# Mutating a minibinder against Spx

The starting design was a helical minibinder of 78 residues, set against the regulatory protein Spx from Arsenophonus (the sequence used may be one domain of it). All structures and binding effects described here were computed, not measured.

Target: MSTSASYILYGIKNCDTIKKARQWLDNHHIIYQFHDYRTDGISIELLEIFIQYLGWEALINKCGTTWKKLSDEQKANIIDVASAKELMLKYPAIIKRPLLTTTGNHYLLGFSIDQYQQFIYHRG

Starting design: SQAEMIFDQIAVHYAQYMRDPNPSRKDIRYLLRHVRNARRLLRNPRYRREQGVSRRQKRYRMRELRRFRRGLRRLLRR

Backbone model:
């Protein structure tokens, strides 16, 4: 396990899964920076990096209210990287969270205790 | 161990902040909270037993954490 890694947790402050992830990280005394998509923003450059490592389809939260409030036409227009980027820039709340990253270009989307333990302690 | 990881993370961030010409005051205060918590844990004999922290390791880490605290406080006074 890399003991010198720096961690950034991306998401939206009041989201239930973000609260769970932060509680786990705090209970394990992990030093991390929290990046709120709404208050701290998201750049096209950062989003392109996320897409490179995770893929645009994985990043869109189709289970949340932001996606469900889109018209059928809006949903049908999300067909590639370009349309997905436009959507995520316009509606940051549609981006799946949490997203935990390290300085070594490792990316973990979603929260589970087993995945966080492996990501922090046993990353290969 | 968890104790070793906590100490190593603090040490790495401390070194980064000492090299930074204009570190964030919010980030300095955040690291100070981690220093305080690490010292509290190392003073607890049950925690040291659970984590396998020897008396020598405790003395060394406590000395370094005191040094880190002093350096971080100096940064905040600027």
């Amino acid at each position: 396990m890399s003991t010198s890694a720096s961690y950034i947790l991306y998401g939206i402050k009041n989201c239930d899964t973000i609260k769970k992830a932060r509680q786990w990280l705090d209970n394990h005394h992990i030093i991390y920076q929290f990046h709120d998509y709404r208050t701290d923003g998201i750049s096209i450059e950062l989003l392109e990096i996320f897409i490179q490592y995770l893929g645009w389809e994985a990043l869109i939260n189709k289970c949340g209210t932001t996606w469900k409030k889109l018209s059928d036409e809006q949903k049908a227009n999300i067909i590639d990287v370009a349309s997905a980027k436009e959507l995520m820039l316009k509606y940051p709340a549609i981006i799946k969270r949490p997203l935990l990253t390290t300085t070594g270009n490792h990316y973990l989307l979603g929260f589970s205790i087993d995945q966080y333990q492996q990501f922090i302690y046993h990353r290969g | 161990s968890q104790a070793e990881m906590i100490f190593d993370q603090i040490a790495v961030h401390y070194a980064q902040y000492m090299r930074d010409p204009n570190p964030s005051r919010k980030d300095i205060r955040y690291l100070l909270r981690h220093v305080r918590n690490a010292r509290r844990l190392l003073r607890n004999p049950r925690y040291r037993r659970e984590q396998g922290v020897s008396r020598r390791q405790k003395r060394y880490r406590m000395r370094e954490l005191r040094r880190f605290r002093r350096g971080l406080r100096r940064l905040l006074r600027r």

Target residues are introduced by "Spx"; all others belong to the binder. Binder helices 1 and 2 met the loop running from Spx H29 to Y32. I6, H34 and L41 lay against Spx H29, while Q9, H13, Y30 and H34 gathered around Spx I31. Helix 1 also reached the target's N-terminal segment and a helix near its C terminus. Each new design was made from, and compared with, the best so far, called the incumbent.

## D8E/I10V/H34R

In helix 1, D8 rested on Spx T3 and I10 grazed Spx I31; in helix 2, H34 spanned Spx H29 and I31. The design came out behind in the prediction, with no reliable placement on the target. A long, charged arginine may be a poor substitute for the compact histidine ring, but the three effects could not be separated.

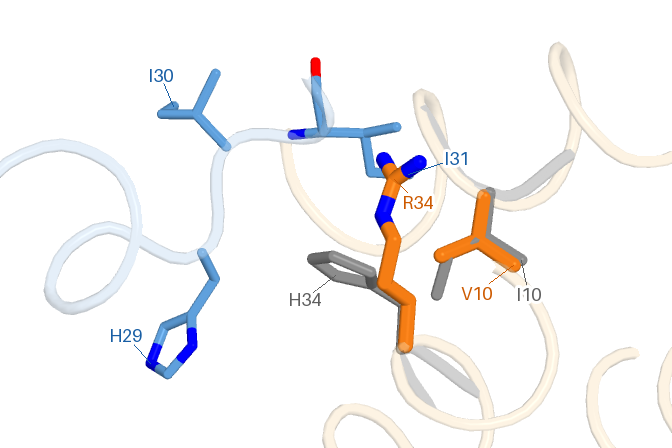
H34R and I10V, overlaid on the incumbent's pose near Spx H29, I30 and I31, with old side chains gray, new ones orange and target residues blue. Each close-up shows one of several predicted models, with close polar atoms joined by dashes; the text counts only contacts that most of the models share.

## M5S/V12I

M5, in helix 1, lay against Spx I30, I120 and Y121, and V12 touched Spx S4. Predicted affinity was lower, and the binding geometry was uncertain. A small, polar serine probably covers that hydrophobic patch poorly, although V12I may have contributed.

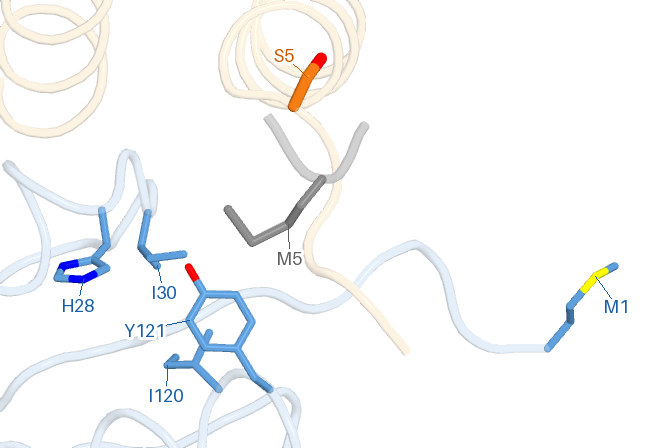
M5S beside Spx I30, I120 and Y121.

## M5F/Y30F/L31M

M5 covered the same patch. In helix 2, Y30 leaned on Spx I31 and hydrogen-bonded to the backbone of Spx Y32, while L31 only brushed Spx I31. The calculation disfavored this design and left its position unresolved. Phenylalanine lacks tyrosine's hydroxyl, so a lost hydrogen bond at position 30 is one possible cause.

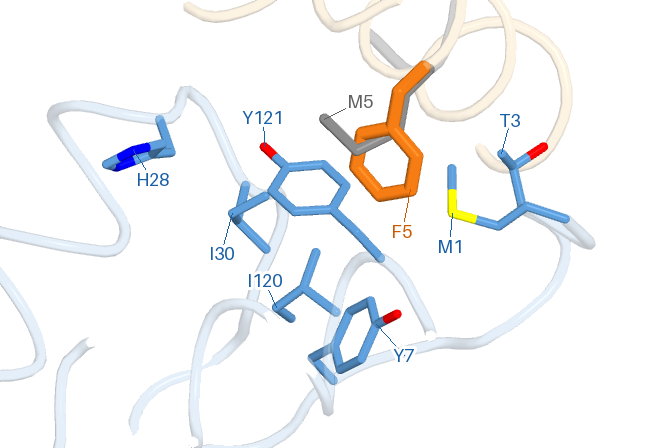
M5F among Spx Y7, I30, I120 and Y121.

## I6S/L41I

I6 and L41 met Spx H29 from helices 1 and 2, respectively. The design was predicted to bind worse, and no dependable complex emerged. Shortening one side chain and moving the branch point of the other may have spoiled the nonpolar seat for this histidine.

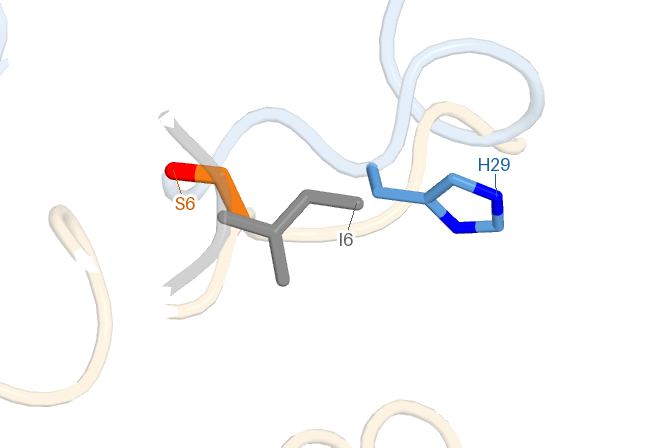
I6S near Spx H29, overlaid on the incumbent's pose.

## M5F

Here only M5, facing Spx I30, I120 and Y121, was replaced. The design came out ahead in the prediction and became the incumbent. F5 kept the same partners, although Q9 lost a hydrogen bond to the backbone of Spx A5. A hydrophobic side chain less flexible than methionine may suit this patch. The earlier setback with M5F/Y30F/L31M therefore probably involved the helix 2 mutations.

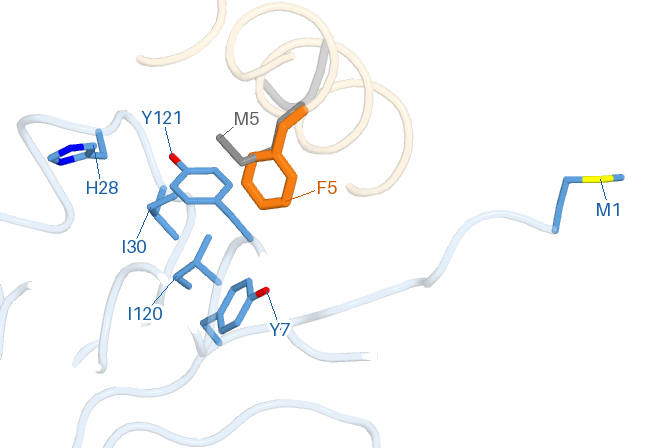
M5F with Spx H28, I30, I120 and Y121.

## Q2V/Q9W

In helix 1, Q2 lightly touched Spx H28 and Y121, while Q9 lay against Spx I31 and hydrogen-bonded to its backbone. Predicted affinity was far lower, and the binder could not be placed with confidence. Tryptophan is probably too bulky here, and it cannot mimic an amide that both donates and accepts hydrogen bonds. The share due to Q2V was unknown.

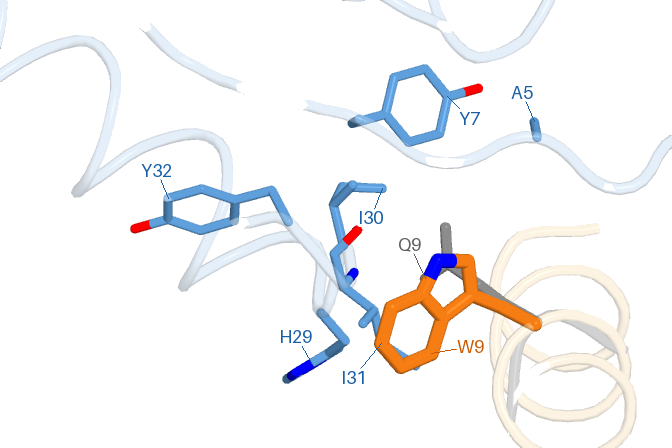
Q9W near Spx A5 and I31, overlaid on the incumbent's pose.

## D27Q

D27, in helix 2, formed a hydrogen bond with Spx Q33, a strand residue. Predicted affinity was essentially unchanged, so the incumbent stayed. Q27 made only glancing contact with Spx Q33, suggesting that the original bond contributed little, perhaps because water can satisfy both partners.

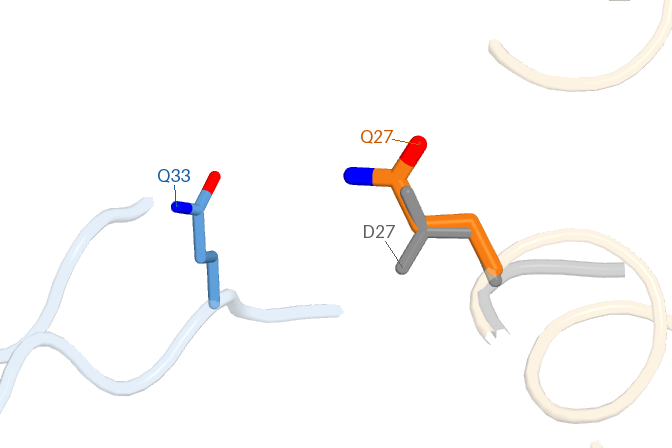
D27Q beside Spx Q33.

## H34Y

The ring of H34 contacted both Spx H29 and I31. With tyrosine there, the design was expected to be a much weaker binder, and its contacts could not be trusted. The site may have little room for anything longer than histidine, which would also fit the design containing H34R.

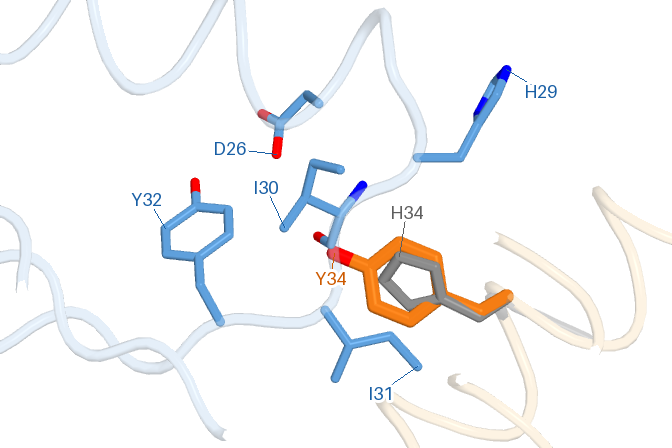
H34Y near Spx D26, H29 and I31, overlaid on the incumbent's pose.

## I6S

I6, which rested on Spx H29, was now mutated with L41 left intact. The calculation strongly disfavored the design and gave no settled binding mode. Serine alone was thus enough to do harm, probably by removing nonpolar surface from beside the histidine ring.

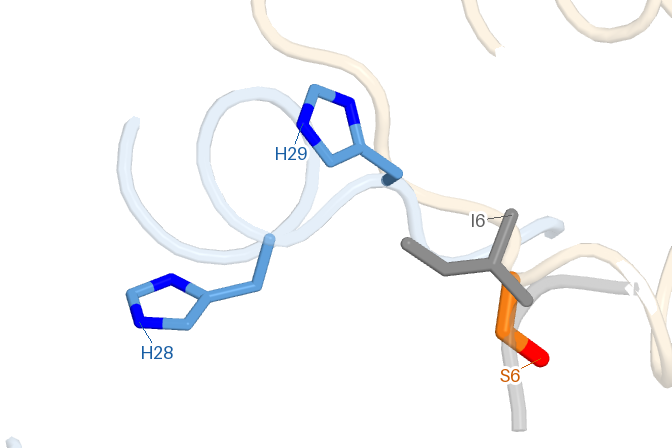
I6S near Spx H28 and H29, overlaid on the incumbent's pose.

## V12A/Q16A

Both helix 1 residues faced the target's N-terminal loop, V12 contacting Spx S4 and Q16 skimming Spx S6. The design was predicted to bind better, and both mutations were carried forward. A12 scarcely reached Spx S4, and A16 had no consistent partner, so the contacts do not explain the gain. Alanine's preference for helices may have helped.

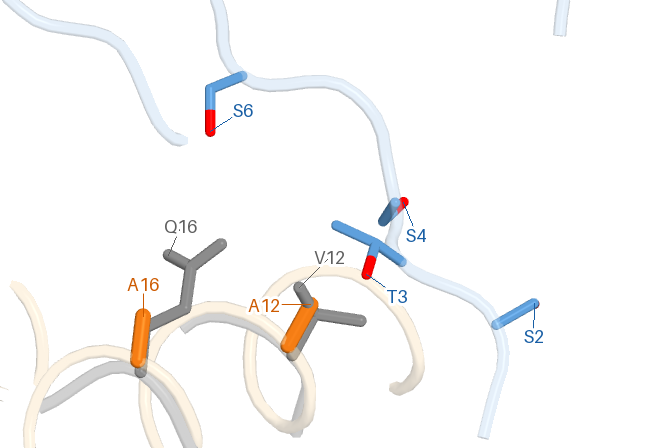
V12A and Q16A beside Spx S2, T3, S4 and S6.

## Q2K/Q9Y

Q2 sat just within reach of Spx H28 and Y121, and Q9 held the backbone of Spx I31. This design came out far behind in the prediction, without a credible docked position. As with tryptophan, an aromatic ring at position 9 probably could not reproduce glutamine's hydrogen bonding, though lysine's effect was not isolated.

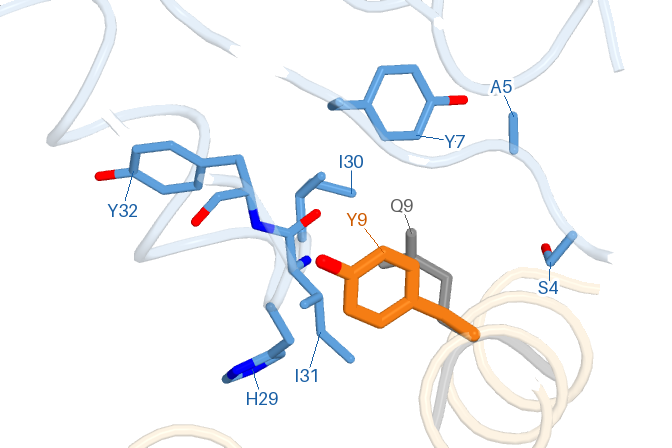
Q9Y near Spx A5, I30 and I31, overlaid on the incumbent's pose.

## Q9V

Q9, with its packing and hydrogen bond at Spx I31, was now changed alone. Predicted affinity was much lower, and the arrangement of the complex was uncertain. Since a small residue also fared badly, excess bulk is unlikely to be the whole explanation at this position. Glutamine's reach and amide group seem to matter.

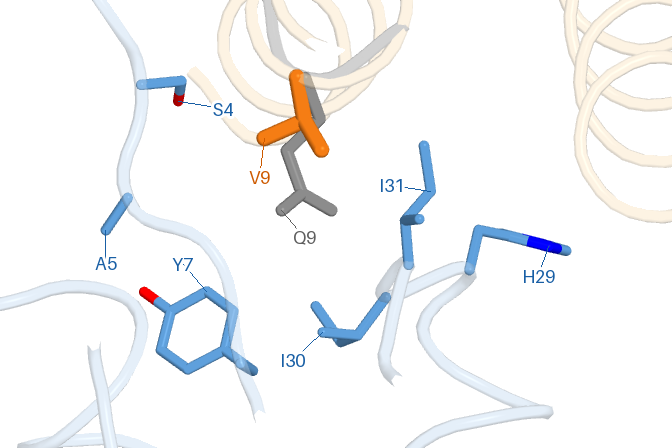
Q9V near Spx S4, A5 and I31, overlaid on the incumbent's pose.

## Q2K/N37D/R61M

Q2 grazed Spx H28 and Y121, N37 in helix 2 brushed Spx H29, and R61 in helix 4 had no lasting target contact. The calculation favored this design, making it the incumbent. K2 now lay against Spx Y121, while D37 stayed marginal and M61 gained no partner. Lysine's long chain can pack along an aromatic ring, a plausible source of the gain, but no single mutation can be credited.

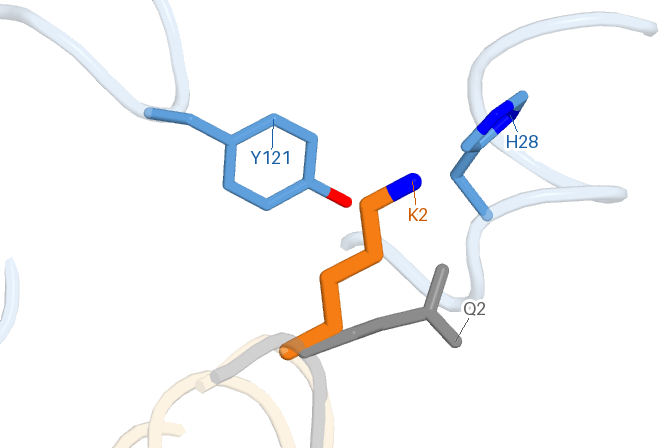
Q2K beside Spx H28 and Y121.

## F5I/Q9F

In the new incumbent, F5 contacted Spx Y7, I30, I120 and Y121, and Q9 again hydrogen-bonded to the backbones of both Spx A5 and I31. The double mutant was predicted to bind far worse and had no well-defined placement. Losing the Q9 amide could account for this, leaving isoleucine's effect unclear.

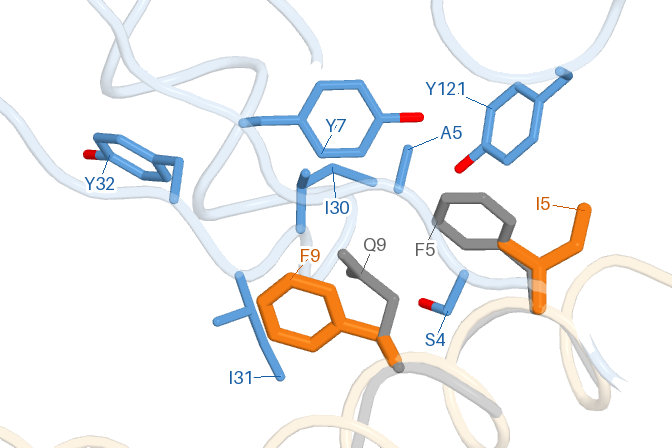
Q9F and F5I near Spx A5, I30, I31 and Y121, overlaid on the incumbent's pose.

## F5Y/Y30L

F5 occupied the hydrophobic patch, and Y30 engaged Spx I31 and the backbone of Spx Y32. The design was expected to be a far weaker binder. Y5 still met Spx I30, I120 and Y121 and hydrogen-bonded to Spx Y7, whereas L30 only skimmed Spx I31, Y32 and Q33. The lost packing and hydrogen bond at position 30 seem the likelier cause, though a hydroxyl at position 5 could carry its own cost.

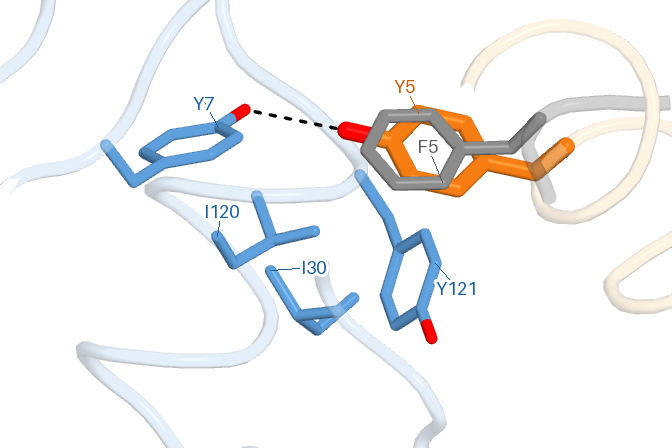
F5Y among Spx Y7, I30, I120 and Y121.

## F5L

F5, lying across Spx Y7, I30, I120 and Y121, was replaced alone. The design came out about level in the prediction, and F5 was retained. L5 packed only against Spx Y121, so the contacts do not readily explain the tie. An aromatic ring was apparently not essential here.

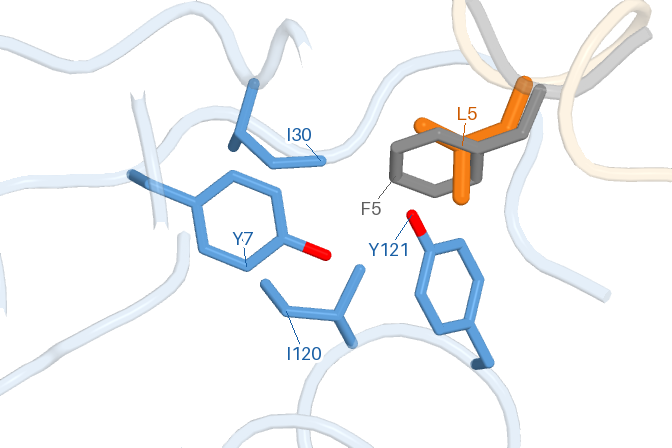
F5L beside Spx Y7, I30, I120 and Y121.

## F5V/Q9V

F5 covered the same patch, and Q9 bridged the backbones of Spx A5 and I31. Predicted affinity was far lower, with no trustworthy bound structure. Q9V had been very costly by itself, so this design says little about valine at position 5.

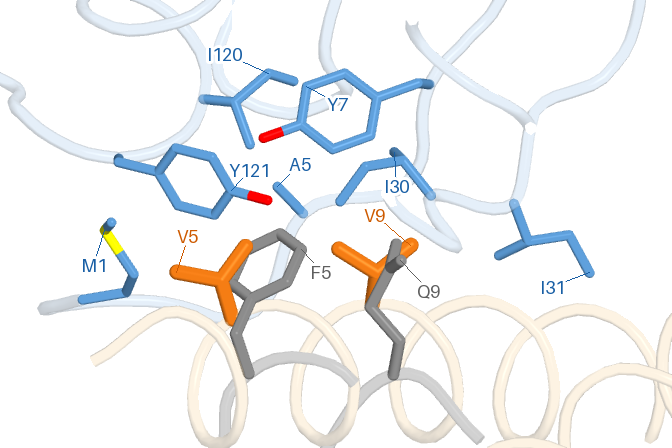
Q9V and F5V among Spx A5, I30, I31, I120 and Y121.

## The final design: Q2K/M5F/V12A/Q16A/N37D/R61M

The best design overall combined M5F, V12A/Q16A and Q2K/N37D/R61M. It was predicted to bind far better than the starting design, with a confidently modelled interface.

Final design: SKAEFIFDQIAAHYAAYMRDPNPSRKDIRYLLRHVRDARRLLRNPRYRREQGVSRRQKRYMMRELRRFRRGLRRLLRR

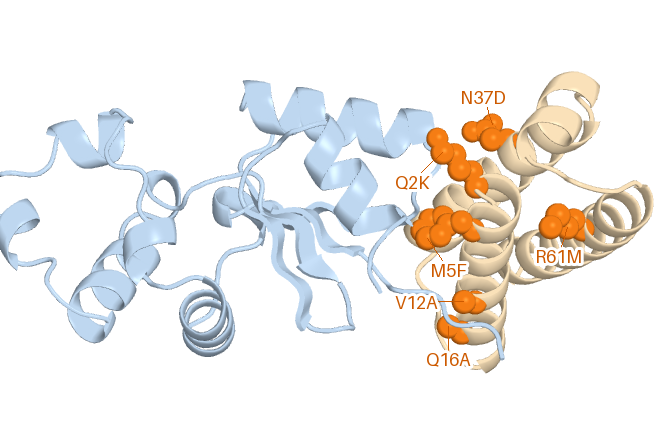
The final complex, with Spx pale blue, the binder pale orange and side chains that differ from the start as orange spheres.

## What Spx wants from a binder

The predictions favor a binder that grips the loop from Spx H29 to Y32 by both side chains and backbone. The clearest preferences were glutamine at position 9 for backbone hydrogen bonds, nonpolar isoleucine at 6 against Spx H29, and compact histidine at 34 across Spx H29 and I31. Y30, with its bond to the Spx Y32 backbone, and the nonpolar L41 also appear worth keeping, though neither was mutated alone. H13 contacted Spx I31 but went untested.

At position 5, the calculation favors a sizeable hydrophobic residue, phenylalanine or leucine, facing the patch around Spx Y121. Lysine at 2 and alanines at 12 and 16 were favored only within combinations. The changes to avoid are valine or aromatic residues at 9, serine at 6, tyrosine at 34 and, less certainly, arginine at 34, serine at 5 or loss of the tyrosine at 30.